# Mutating a minibinder against a Clostridiales eL8-family protein

The target is a ribosomal protein eL8/eL30/eS12/Gadd45 domain-containing protein from a Clostridiales bacterium.

Target sequence: MSEKVSGLLGLAFKAGHLVPGLEMGLKLIREGKAALAVLDQNAGANTQKKVKDACNHYQVQVMLLDAGILGLACGRPGMAAGAIRPGGFAEALRKLATHPKQ

Starting binder sequence: SSDEAFVRALEAMVEAHERGEEPVIPEDLVKDLTPKQRKAVEDLRAAFLKHAPESSLSVLIDYGQKAMKAGDENATLAIRAVIEEVALRNQ

Backbone model:
């Protein structure tokens, strides 16, 4: 799961479909431009709460990522959160999360 | 265009793979490909054959990541387009 997810996130980042960063991610969520939020499992409690609360309010799915996967994908170590624009990358990520090894 | 032919060749191989068939590079498209694109198509065909039990999405992601790491922007863009198409088509 982690290898395929990391690869897909890297492709999405290069395409401009992954918007990394807590503040930029929340902006995308609040503007209705996010299909999926991504969250590092080791993100601080305040970051996790902000993302989960916004996603609950705006009806956006949260995908919890293994530690370090988001940072590796976007070349920004320690990146804790981001959002994915609507489209095929979001759908591909959902498919990987549902059936990681099948 | 060569880029359009490239995407269409990738799509044809994905469709064959999803039908459980051996991927075939359409001869009509080969003449429009650059030498680099022909190599990429042949490499992806080999990947589909080697990883036949895996989903087309899994094979495409792996190849796209390799192309991106190699700095092959043309292949990366084409693979990206096909990944998006495949993911949306299976909704």
């Amino acid at each position: 799961m982690s290898e395929k997810v990391s690869g897909l996130l890297g492709l999405a980042f290069k395409a401009g479909h992954l918007v990394p960063g807590l503040e930029m991610g929340l902006k995308l969520i609040r503007e209705g431009k996010a299909a999926l939020a991504v969250l590092d499992q080791n993100a601080g409690a305040n970051t996790q709460k902000k993302v989960k609360d916004a996603c609950n309010h705006y009806q956006v799915q949260v995908m919890l990522l293994d530690a370090g996967i988001l940072g590796l994908a976007c070349g920004r170590p320690g990146m804790a959160a981001g959002a994915i624009r609507p489209g095929g990358f979001a759908e591909a990520l959902r498919k990987l999360a549902t059936h990681p090894k099948q | 265009s060569s880029d359009e032919a490239f995407v269409r060749a990738l799509e044809a191989m994905v469709e064959a793979h999803e039908r459980g068939e051996e991927p075939v590079i359409p001869e009509d498209l080969v003449k429009d490909l650059t030498p680099k694109q022909r190599k990429a198509v042949e490499d992806l065909r080999a990947a589909f054959l080697k990883h036949a039990p895996e989903s087309s999405l899994s094979v495409l992601i792996d190849y796209g990541q390799k192309a991106m790491k190699a700095g092959d922007e043309n292949a990366t863009l084409a693979i990206r387009a096909v990944i998006e198409e495949v993911a949306l088509r299976n909704q």

Nothing here is measured in a lab: every structure and outcome is a computer prediction.

## Mutant 1

The binder's Glu54 changes to Trp and Met68 to Asn. Glu54, in a loop, grazes the target's Lys4, while Met68, on helix 4, rests against the target's Gly10, Leu11 and Lys14.

Predicted binding is worse than that of the starting design. The mutant has no reliable placement. Shorter, polar Asn may cover the target less well than Met, but either mutation could be responsible.

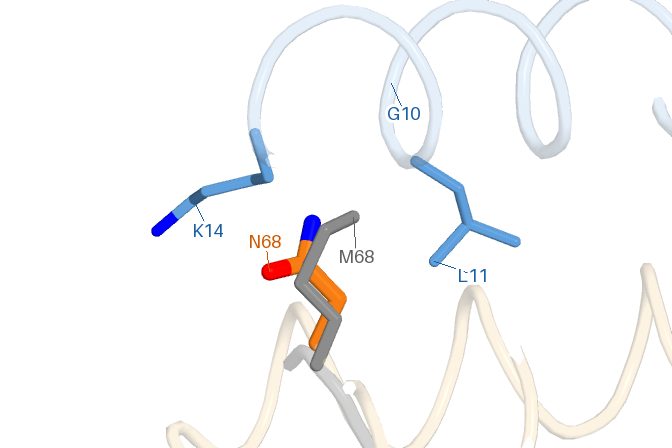
Met68 to Asn near the target's Gly10, Leu11 and Lys14, with the old side chain gray, the new one orange and target residues blue. Throughout, dashed lines are the polar contacts of just the one model drawn; the discussion ignores those that don't recur across predictions.

## Mutant 2

Glu54, at the fringe of the target's Lys4, changes to Val.

Relative to the starting design, the predicted interaction is weaker. No dependable complex emerges. So light a contact hardly explains this, though a negative charge near lysine may help even without close packing.

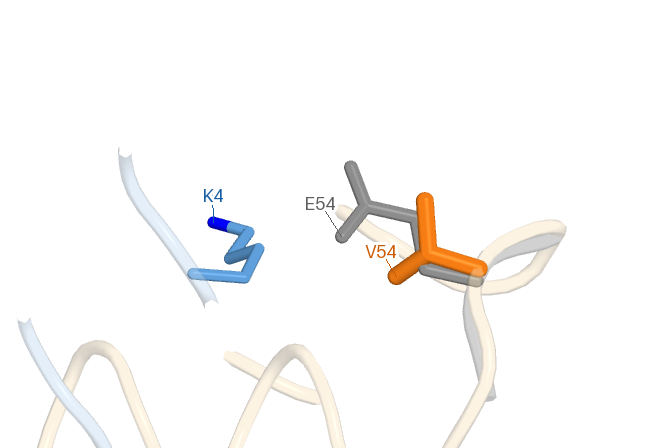
Glu54 to Val, with the target's Lys4.

## Mutant 3

On binder helix 5, Asn74 and Ala87 both change to Gly. Asn74 has no lasting target contact. Ala87 sits against the target's Gly88, Glu91 and Ala92 and makes a backbone hydrogen bond to its Lys95.

Engagement with the target likely intensifies greatly, and this becomes the best design so far, carrying both glycines forward. Gly74 also lacks steady contact, and Gly87 only brushes the old partners. The binder's Ile83 now meets the target's Phe89 and Val86 bonds through the backbone to Lys95, while Met68 loses Gly10. Removing a methyl group may let the helix settle more snugly, although neither mutation is tested alone.

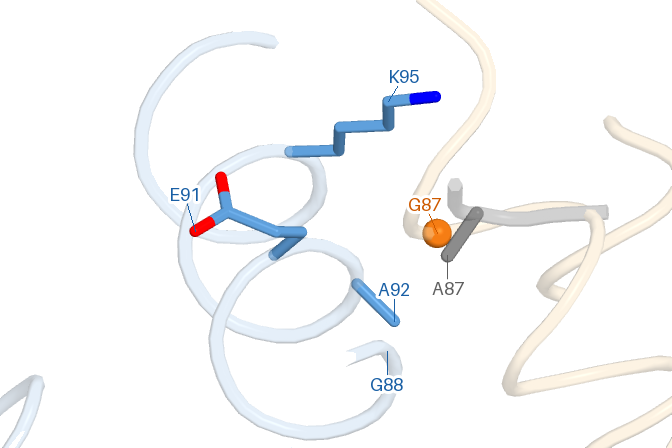
Ala87 to Gly, with the target's Gly88, Glu91, Ala92 and Lys95.

## Mutant 4

The binder's Gly87, which skims the target's Gly88, Glu91, Ala92 and Lys95, changes to Glu.

This leaves the predicted hold much looser than in the best design so far. The binder's position becomes uncertain. Glu probably needs more room than is available, and it may also repel the target's Glu91.

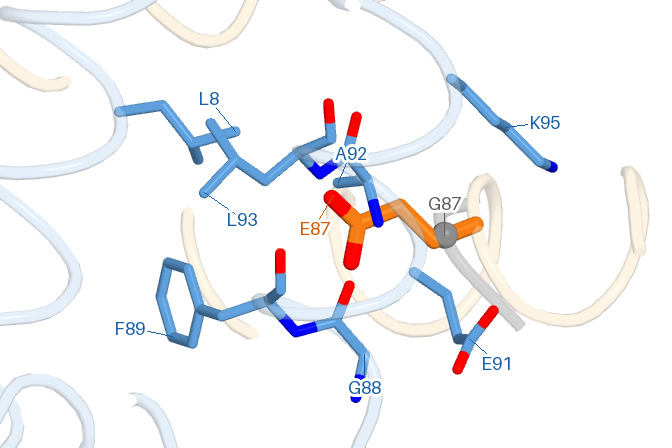
Gly87 to Glu, overlaid on the earlier design's pose, with target residues including Gly88, Glu91, Ala92 and Lys95.

## Mutant 5

Leu57, on binder helix 4 against the target's Ala92, changes to Ile.

The mutation seems to diminish predicted affinity sharply. Ile still touches Ala92, and the binder's Arg80 gains a hydrogen bond to the backbone of the target's Lys14, so the contacts do not explain the loss. Ile branches closer to the backbone than Leu, which may spoil the fit.

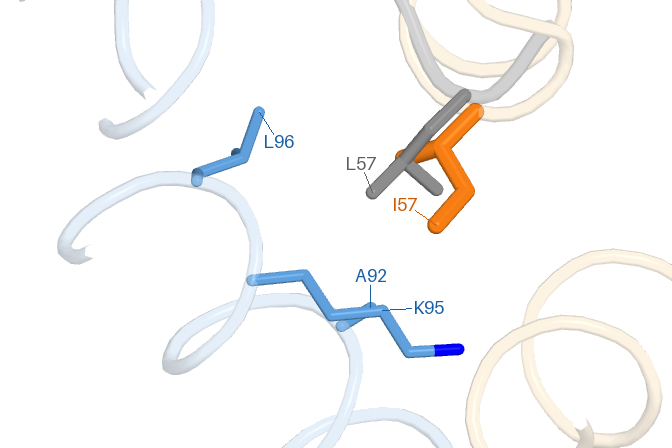
Leu57 to Ile, with the target's Ala92, Lys95 and Leu96.

## Mutant 6

Leu57 changes to Met and Gln65 to Phe, both on binder helix 4. Leu57 contacts the target's Ala92, and Gln65 lightly touches its Gly7 and Leu11.

With these mutations, the binder is expected to bind far worse. No convincing arrangement is found. Met may lack Leu's shape, or the Phe ring may crowd the target helix.

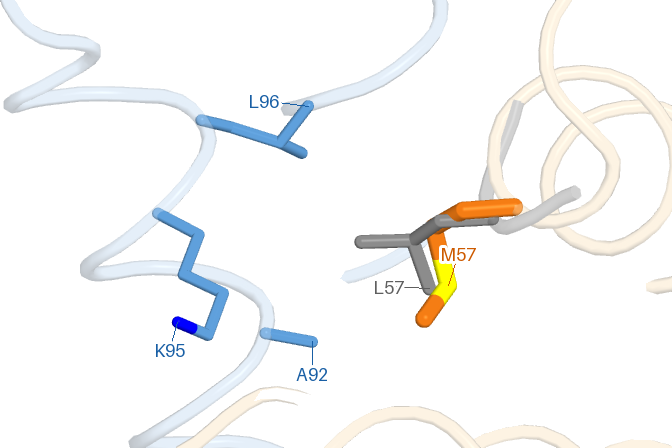
Leu57 to Met, with the target's Ala92, Lys95 and Leu96.

## Mutant 7

On binder helix 5, Glu84 changes to Pro and Gly87 to Glu. Glu84 lies against the target's Gly88 and Phe89, and Gly87 grazes the stretch from Gly88 to Lys95.

Predicted binding is far worse than that of the best design so far. The docking is unresolved. Proline tends to disrupt helices, but Glu87 is already damaging alone, so Pro's share is unknown.

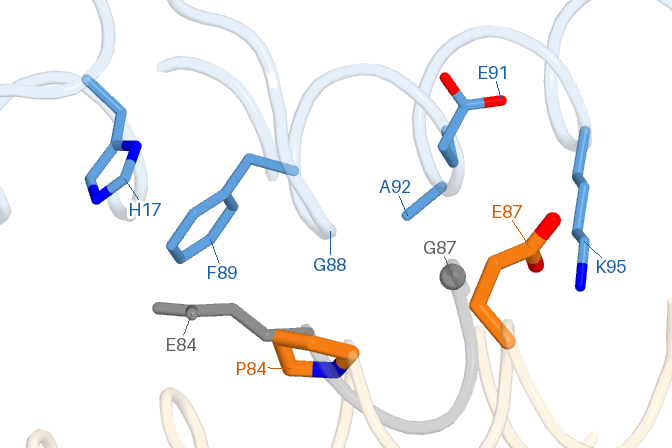
Glu84 to Pro and Gly87 to Glu, overlaid on the earlier design's pose, with target residues including His17, Gly88, Phe89 and Glu91.

## Mutant 8

The binder's Met68 changes to Thr and Val86 to Asp. Met68 covers the target's Leu11 and Lys14, and Val86 shares a backbone hydrogen bond with its Lys95.

Relative to the best design so far, the computed interaction is much weaker. Neither new residue can be placed with confidence. Thr may be too short to replace Met, while Asp, a poor helix former, could unsettle helix 5.

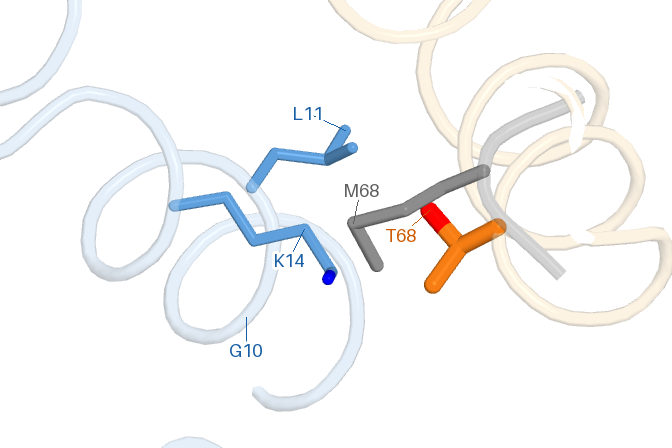
Met68 to Thr, with the target's Gly10, Leu11 and Lys14.

## Mutant 9

The binder's Glu54, still just touching the target's Lys4, changes to Asp.

Engagement likely fades markedly. The prediction offers no trustworthy complex. Asp keeps the charge but is one carbon shorter, suggesting that reach or loop geometry matters too.

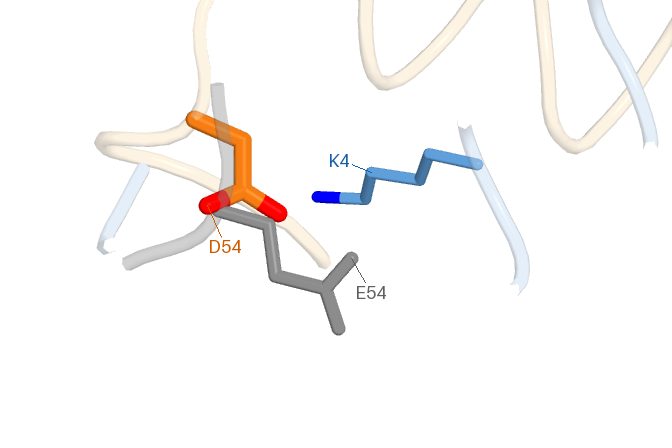
Glu54 to Asp, with the target's Lys4.

## Mutant 10

Two binder loop residues, Glu54 and Arg89, change to Met. Glu54 brushes the target's Lys4, and Arg89 makes a backbone hydrogen bond to its Lys95.

The pair leaves the modelled hold looser than in the best design so far. Both methionines keep those contacts, but the binder's Ser58 trades its hydrogen bond to Lys4 for simple packing. Poorer polar pairing around Lys4 may be the cost, though the mutations cannot be separated.

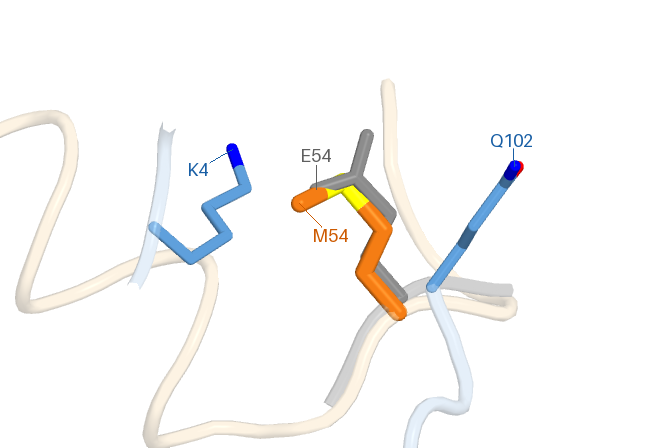
Glu54 to Met, with the target's Lys4 and Gln102.

## Mutant 11

The binder's Ser55 changes to Ala and Gly87 to Gln. Ser55, in a loop, has no persistent target contact, and Gly87 skims the target's Gly88, Glu91, Ala92 and Lys95.

These mutations seem to diminish predicted affinity greatly. No clear binding mode remains. Gln is about Glu's size but neutral, which points toward crowding at position 87, although Ala55 may contribute.

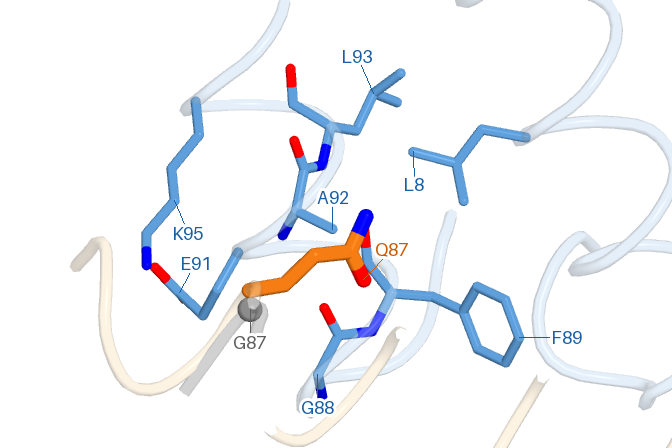
Gly87 to Gln, overlaid on the earlier design's pose, with target residues including Gly88, Glu91, Ala92 and Lys95.

## Mutant 12

The binder's Met68, lying on the target's Leu11 and Lys14, changes to Phe.

With Phe here, the binder is predicted to bind much worse. Its placement is unreliable. Being nonpolar is apparently not enough: Met's long, flexible chain may follow this surface as neither a rigid ring nor the shorter Asn and Thr can.

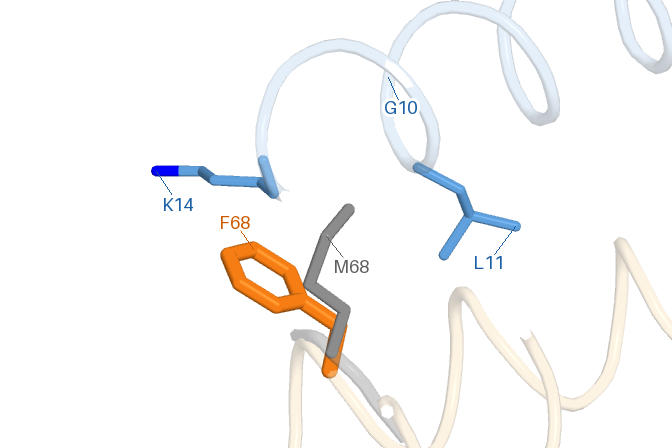
Met68 to Phe, overlaid on the earlier design's pose, with the target's Gly10, Leu11 and Lys14.

## Mutant 13

The binder's Glu54 changes to Phe and Gln65 to Asn. Both touch the target lightly, Glu54 at Lys4 and Gln65 at Gly7 and Leu11.

Computed binding is far worse than that of the best design so far. Phe54 only grazes the target's Gln102, while Asn65 sits on Gly7 and hydrogen-bonds to its backbone. The binder's Glu84 gains a hydrogen bond to the target's His17, but Ser58 loses its bond to Lys4. The losses around Lys4 may outweigh the gains, though neither mutation is isolated.

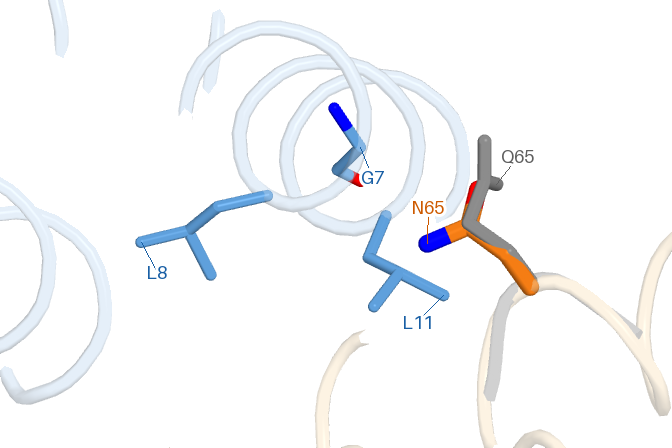
Gln65 to Asn, with the target's Gly7, Leu8 and Leu11.

## Mutant 14

The binder's Arg80 changes to His and Arg89 to Lys. Arg80, on helix 5, rests on the target's Ala15 and Phe89, and Arg89 has its backbone bond to Lys95.

The predicted interaction is stronger, so this becomes the best design so far and both mutations carry forward. Lys89 keeps the backbone bond. His80 touches the target's Leu11, Lys14, Ala15 and Phe89 and hydrogen-bonds to Leu11's backbone. The binder's Ile83 gains the target's Leu8, while Glu84 leaves Phe89 to touch the target's Gly87 and bond to Gly88's backbone. A compact, largely neutral residue may suit this nonpolar patch better than Arg, but Lys89 could share the credit.

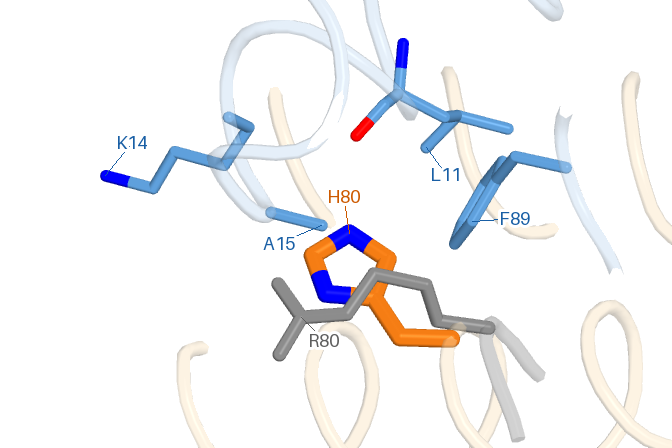
Arg80 to His, with the target's Leu11, Lys14, Ala15 and Phe89.

## Mutant 15

The binder's Glu54 changes to Gly and Leu57 to Gln. Glu54 grazes the target's Lys4, and Leu57 now nestles against both Ala92 and Leu96.

Engagement likely fades steeply. The complex is poorly defined. Gln puts a polar amide against nonpolar partners, and Gly removes a charge and may loosen the loop; either could be costly.

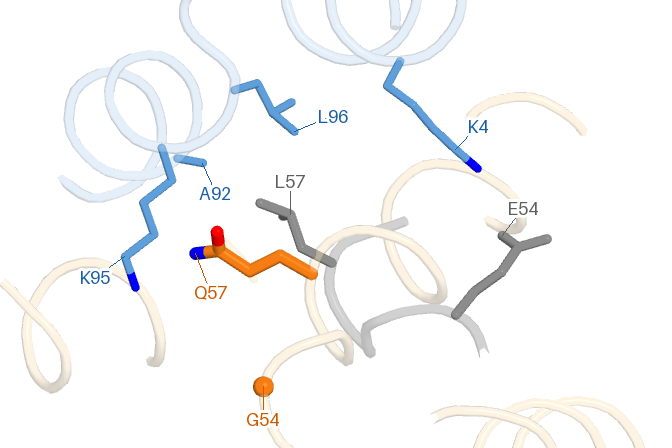
Leu57 to Gln and Glu54 to Gly, with the target's Lys4, Ala92, Lys95 and Leu96.

## Mutant 16

The binder's His80 changes to Ile. His80 contacts the target's Leu11, Lys14, Ala15 and Phe89, with a hydrogen bond to Leu11's backbone.

This leaves the predicted hold tighter, and the mutant becomes the best design so far. Ile80 keeps Lys14, Ala15 and Phe89 but gives up Leu11. The binder's Glu73 forms a salt bridge with Lys14 and Thr76 leans on it, while Glu84 loses the target's Gly87 and Gly88. Nonpolar fit at position 80, perhaps with better pairing of Lys14, seems worth more than the lost hydrogen bonds.

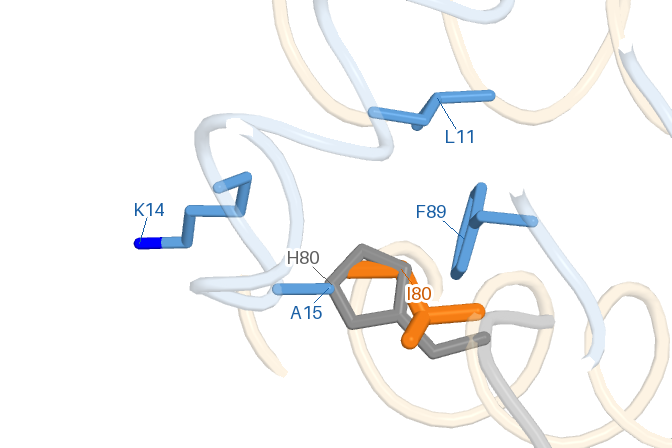
His80 to Ile, with the target's Leu11, Lys14, Ala15 and Phe89.

## Mutant 17

The binder's Glu54 changes to Lys. In the best design so far, Glu54 forms a salt bridge with the target's Lys4 and touches its Lys101.

The mutation seems to diminish predicted affinity. Lys54 contacts the target's Gln102 and brings a positive charge near Lys4, which loses its hydrogen bond to the binder's Ser58. Repulsion probably replaces attraction.

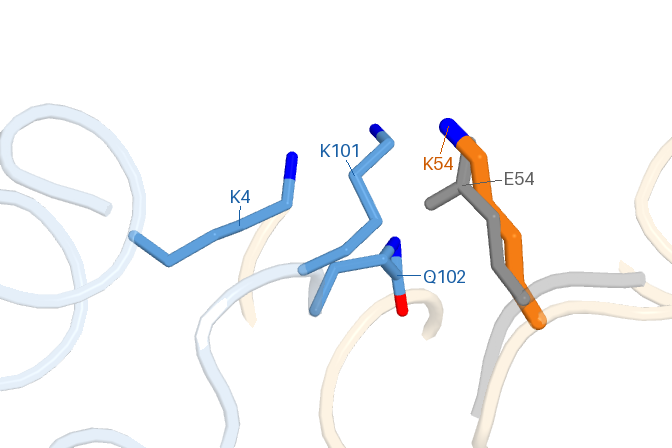
Glu54 to Lys, with the target's Lys4, Lys101 and Gln102.

## Mutant 18

Ser58, on binder helix 4 and hydrogen-bonded to the target's Lys4, changes to Arg.

With Arg here, the binder is expected to bind far worse. Arg58 touches the target's Lys4 and Gln102 and bonds to the backbone of His99 and Lys101. These additions apparently cannot offset losing Ser's bond and placing a bulky positive group beside Lys4.

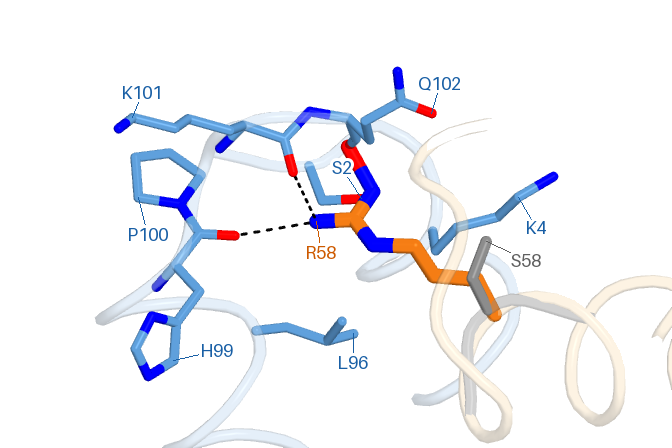
Ser58 to Arg, with target residues including Lys4, His99, Lys101 and Gln102.

## Mutant 19

The binder's Ser58, with its hydrogen bond to the target's Lys4, changes to Phe.

Predicted binding is worse than that of the best design so far. Phe58 lies against the target's Lys4 and Leu96 but cannot replace the hydroxyl's bond, and the binder's Lys89 loses its backbone bond to Lys95. Together with Arg58, this suggests that the position suits a small polar residue.

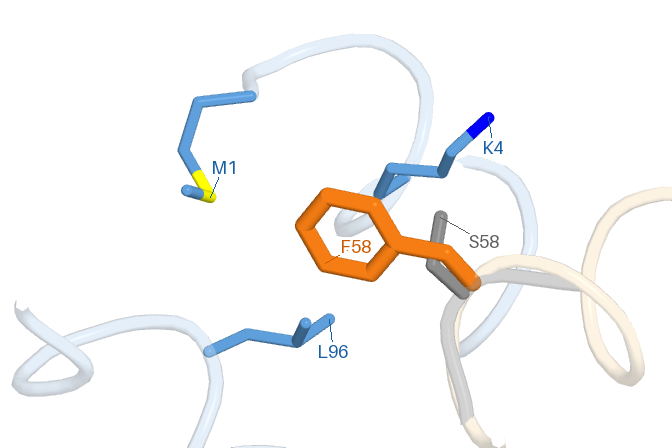
Ser58 to Phe, with the target's Met1, Lys4 and Leu96.

## What this target wants from a binder

The overall best is mutant 16, which carries Asn74 to Gly, Arg80 to Ile, Ala87 to Gly and Arg89 to Lys. It has a confidently modelled interface and is predicted to bind far better than the starting design.

Final binder sequence: SSDEAFVRALEAMVEAHERGEEPVIPEDLVKDLTPKQRKAVEDLRAAFLKHAPESSLSVLIDYGQKAMKAGDEGATLAIIAVIEEVGLKNQ

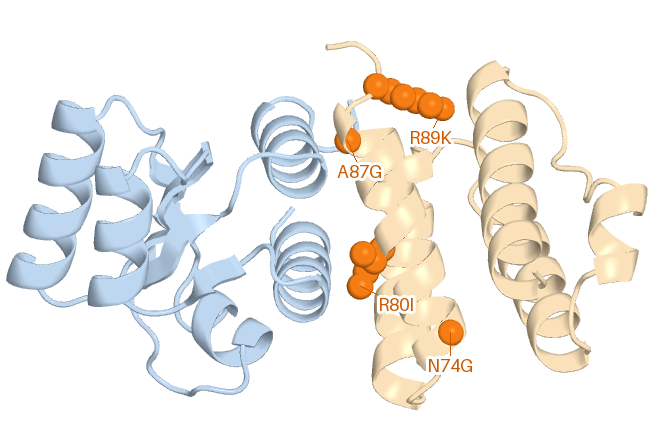
The final complex, with the target pale blue, the binder pale orange and side chains that differ from the start as orange spheres.

The predictions favor well-fitted nonpolar side chains on binder helices 4 and 5. Leu57 covers the target's Ala92 and Leu96, Met68 its Gly10, Leu11 and Lys14, and Ile80 its Lys14, Ala15 and Phe89. Ile61 and Ile83, never mutated here, both reach the target's Leu8.

They also favor polar partners for the target's lysines. Lys4 pairs with the binder's Glu54, Asp62 and Ser58, and Lys14 with Glu73. Lys95 makes backbone hydrogen bonds with binder positions 86, 87 and 89, where Gly87 appears to permit a close approach.

They disfavor long side chains at binder position 87, bulk at 58, positive charge near the target's Lys4, and every tested replacement for Glu54. Even swaps within a chemical class, such as Leu57 to Ile or Met68 to Phe, sharply weaken predicted binding, so shape appears to matter alongside chemistry.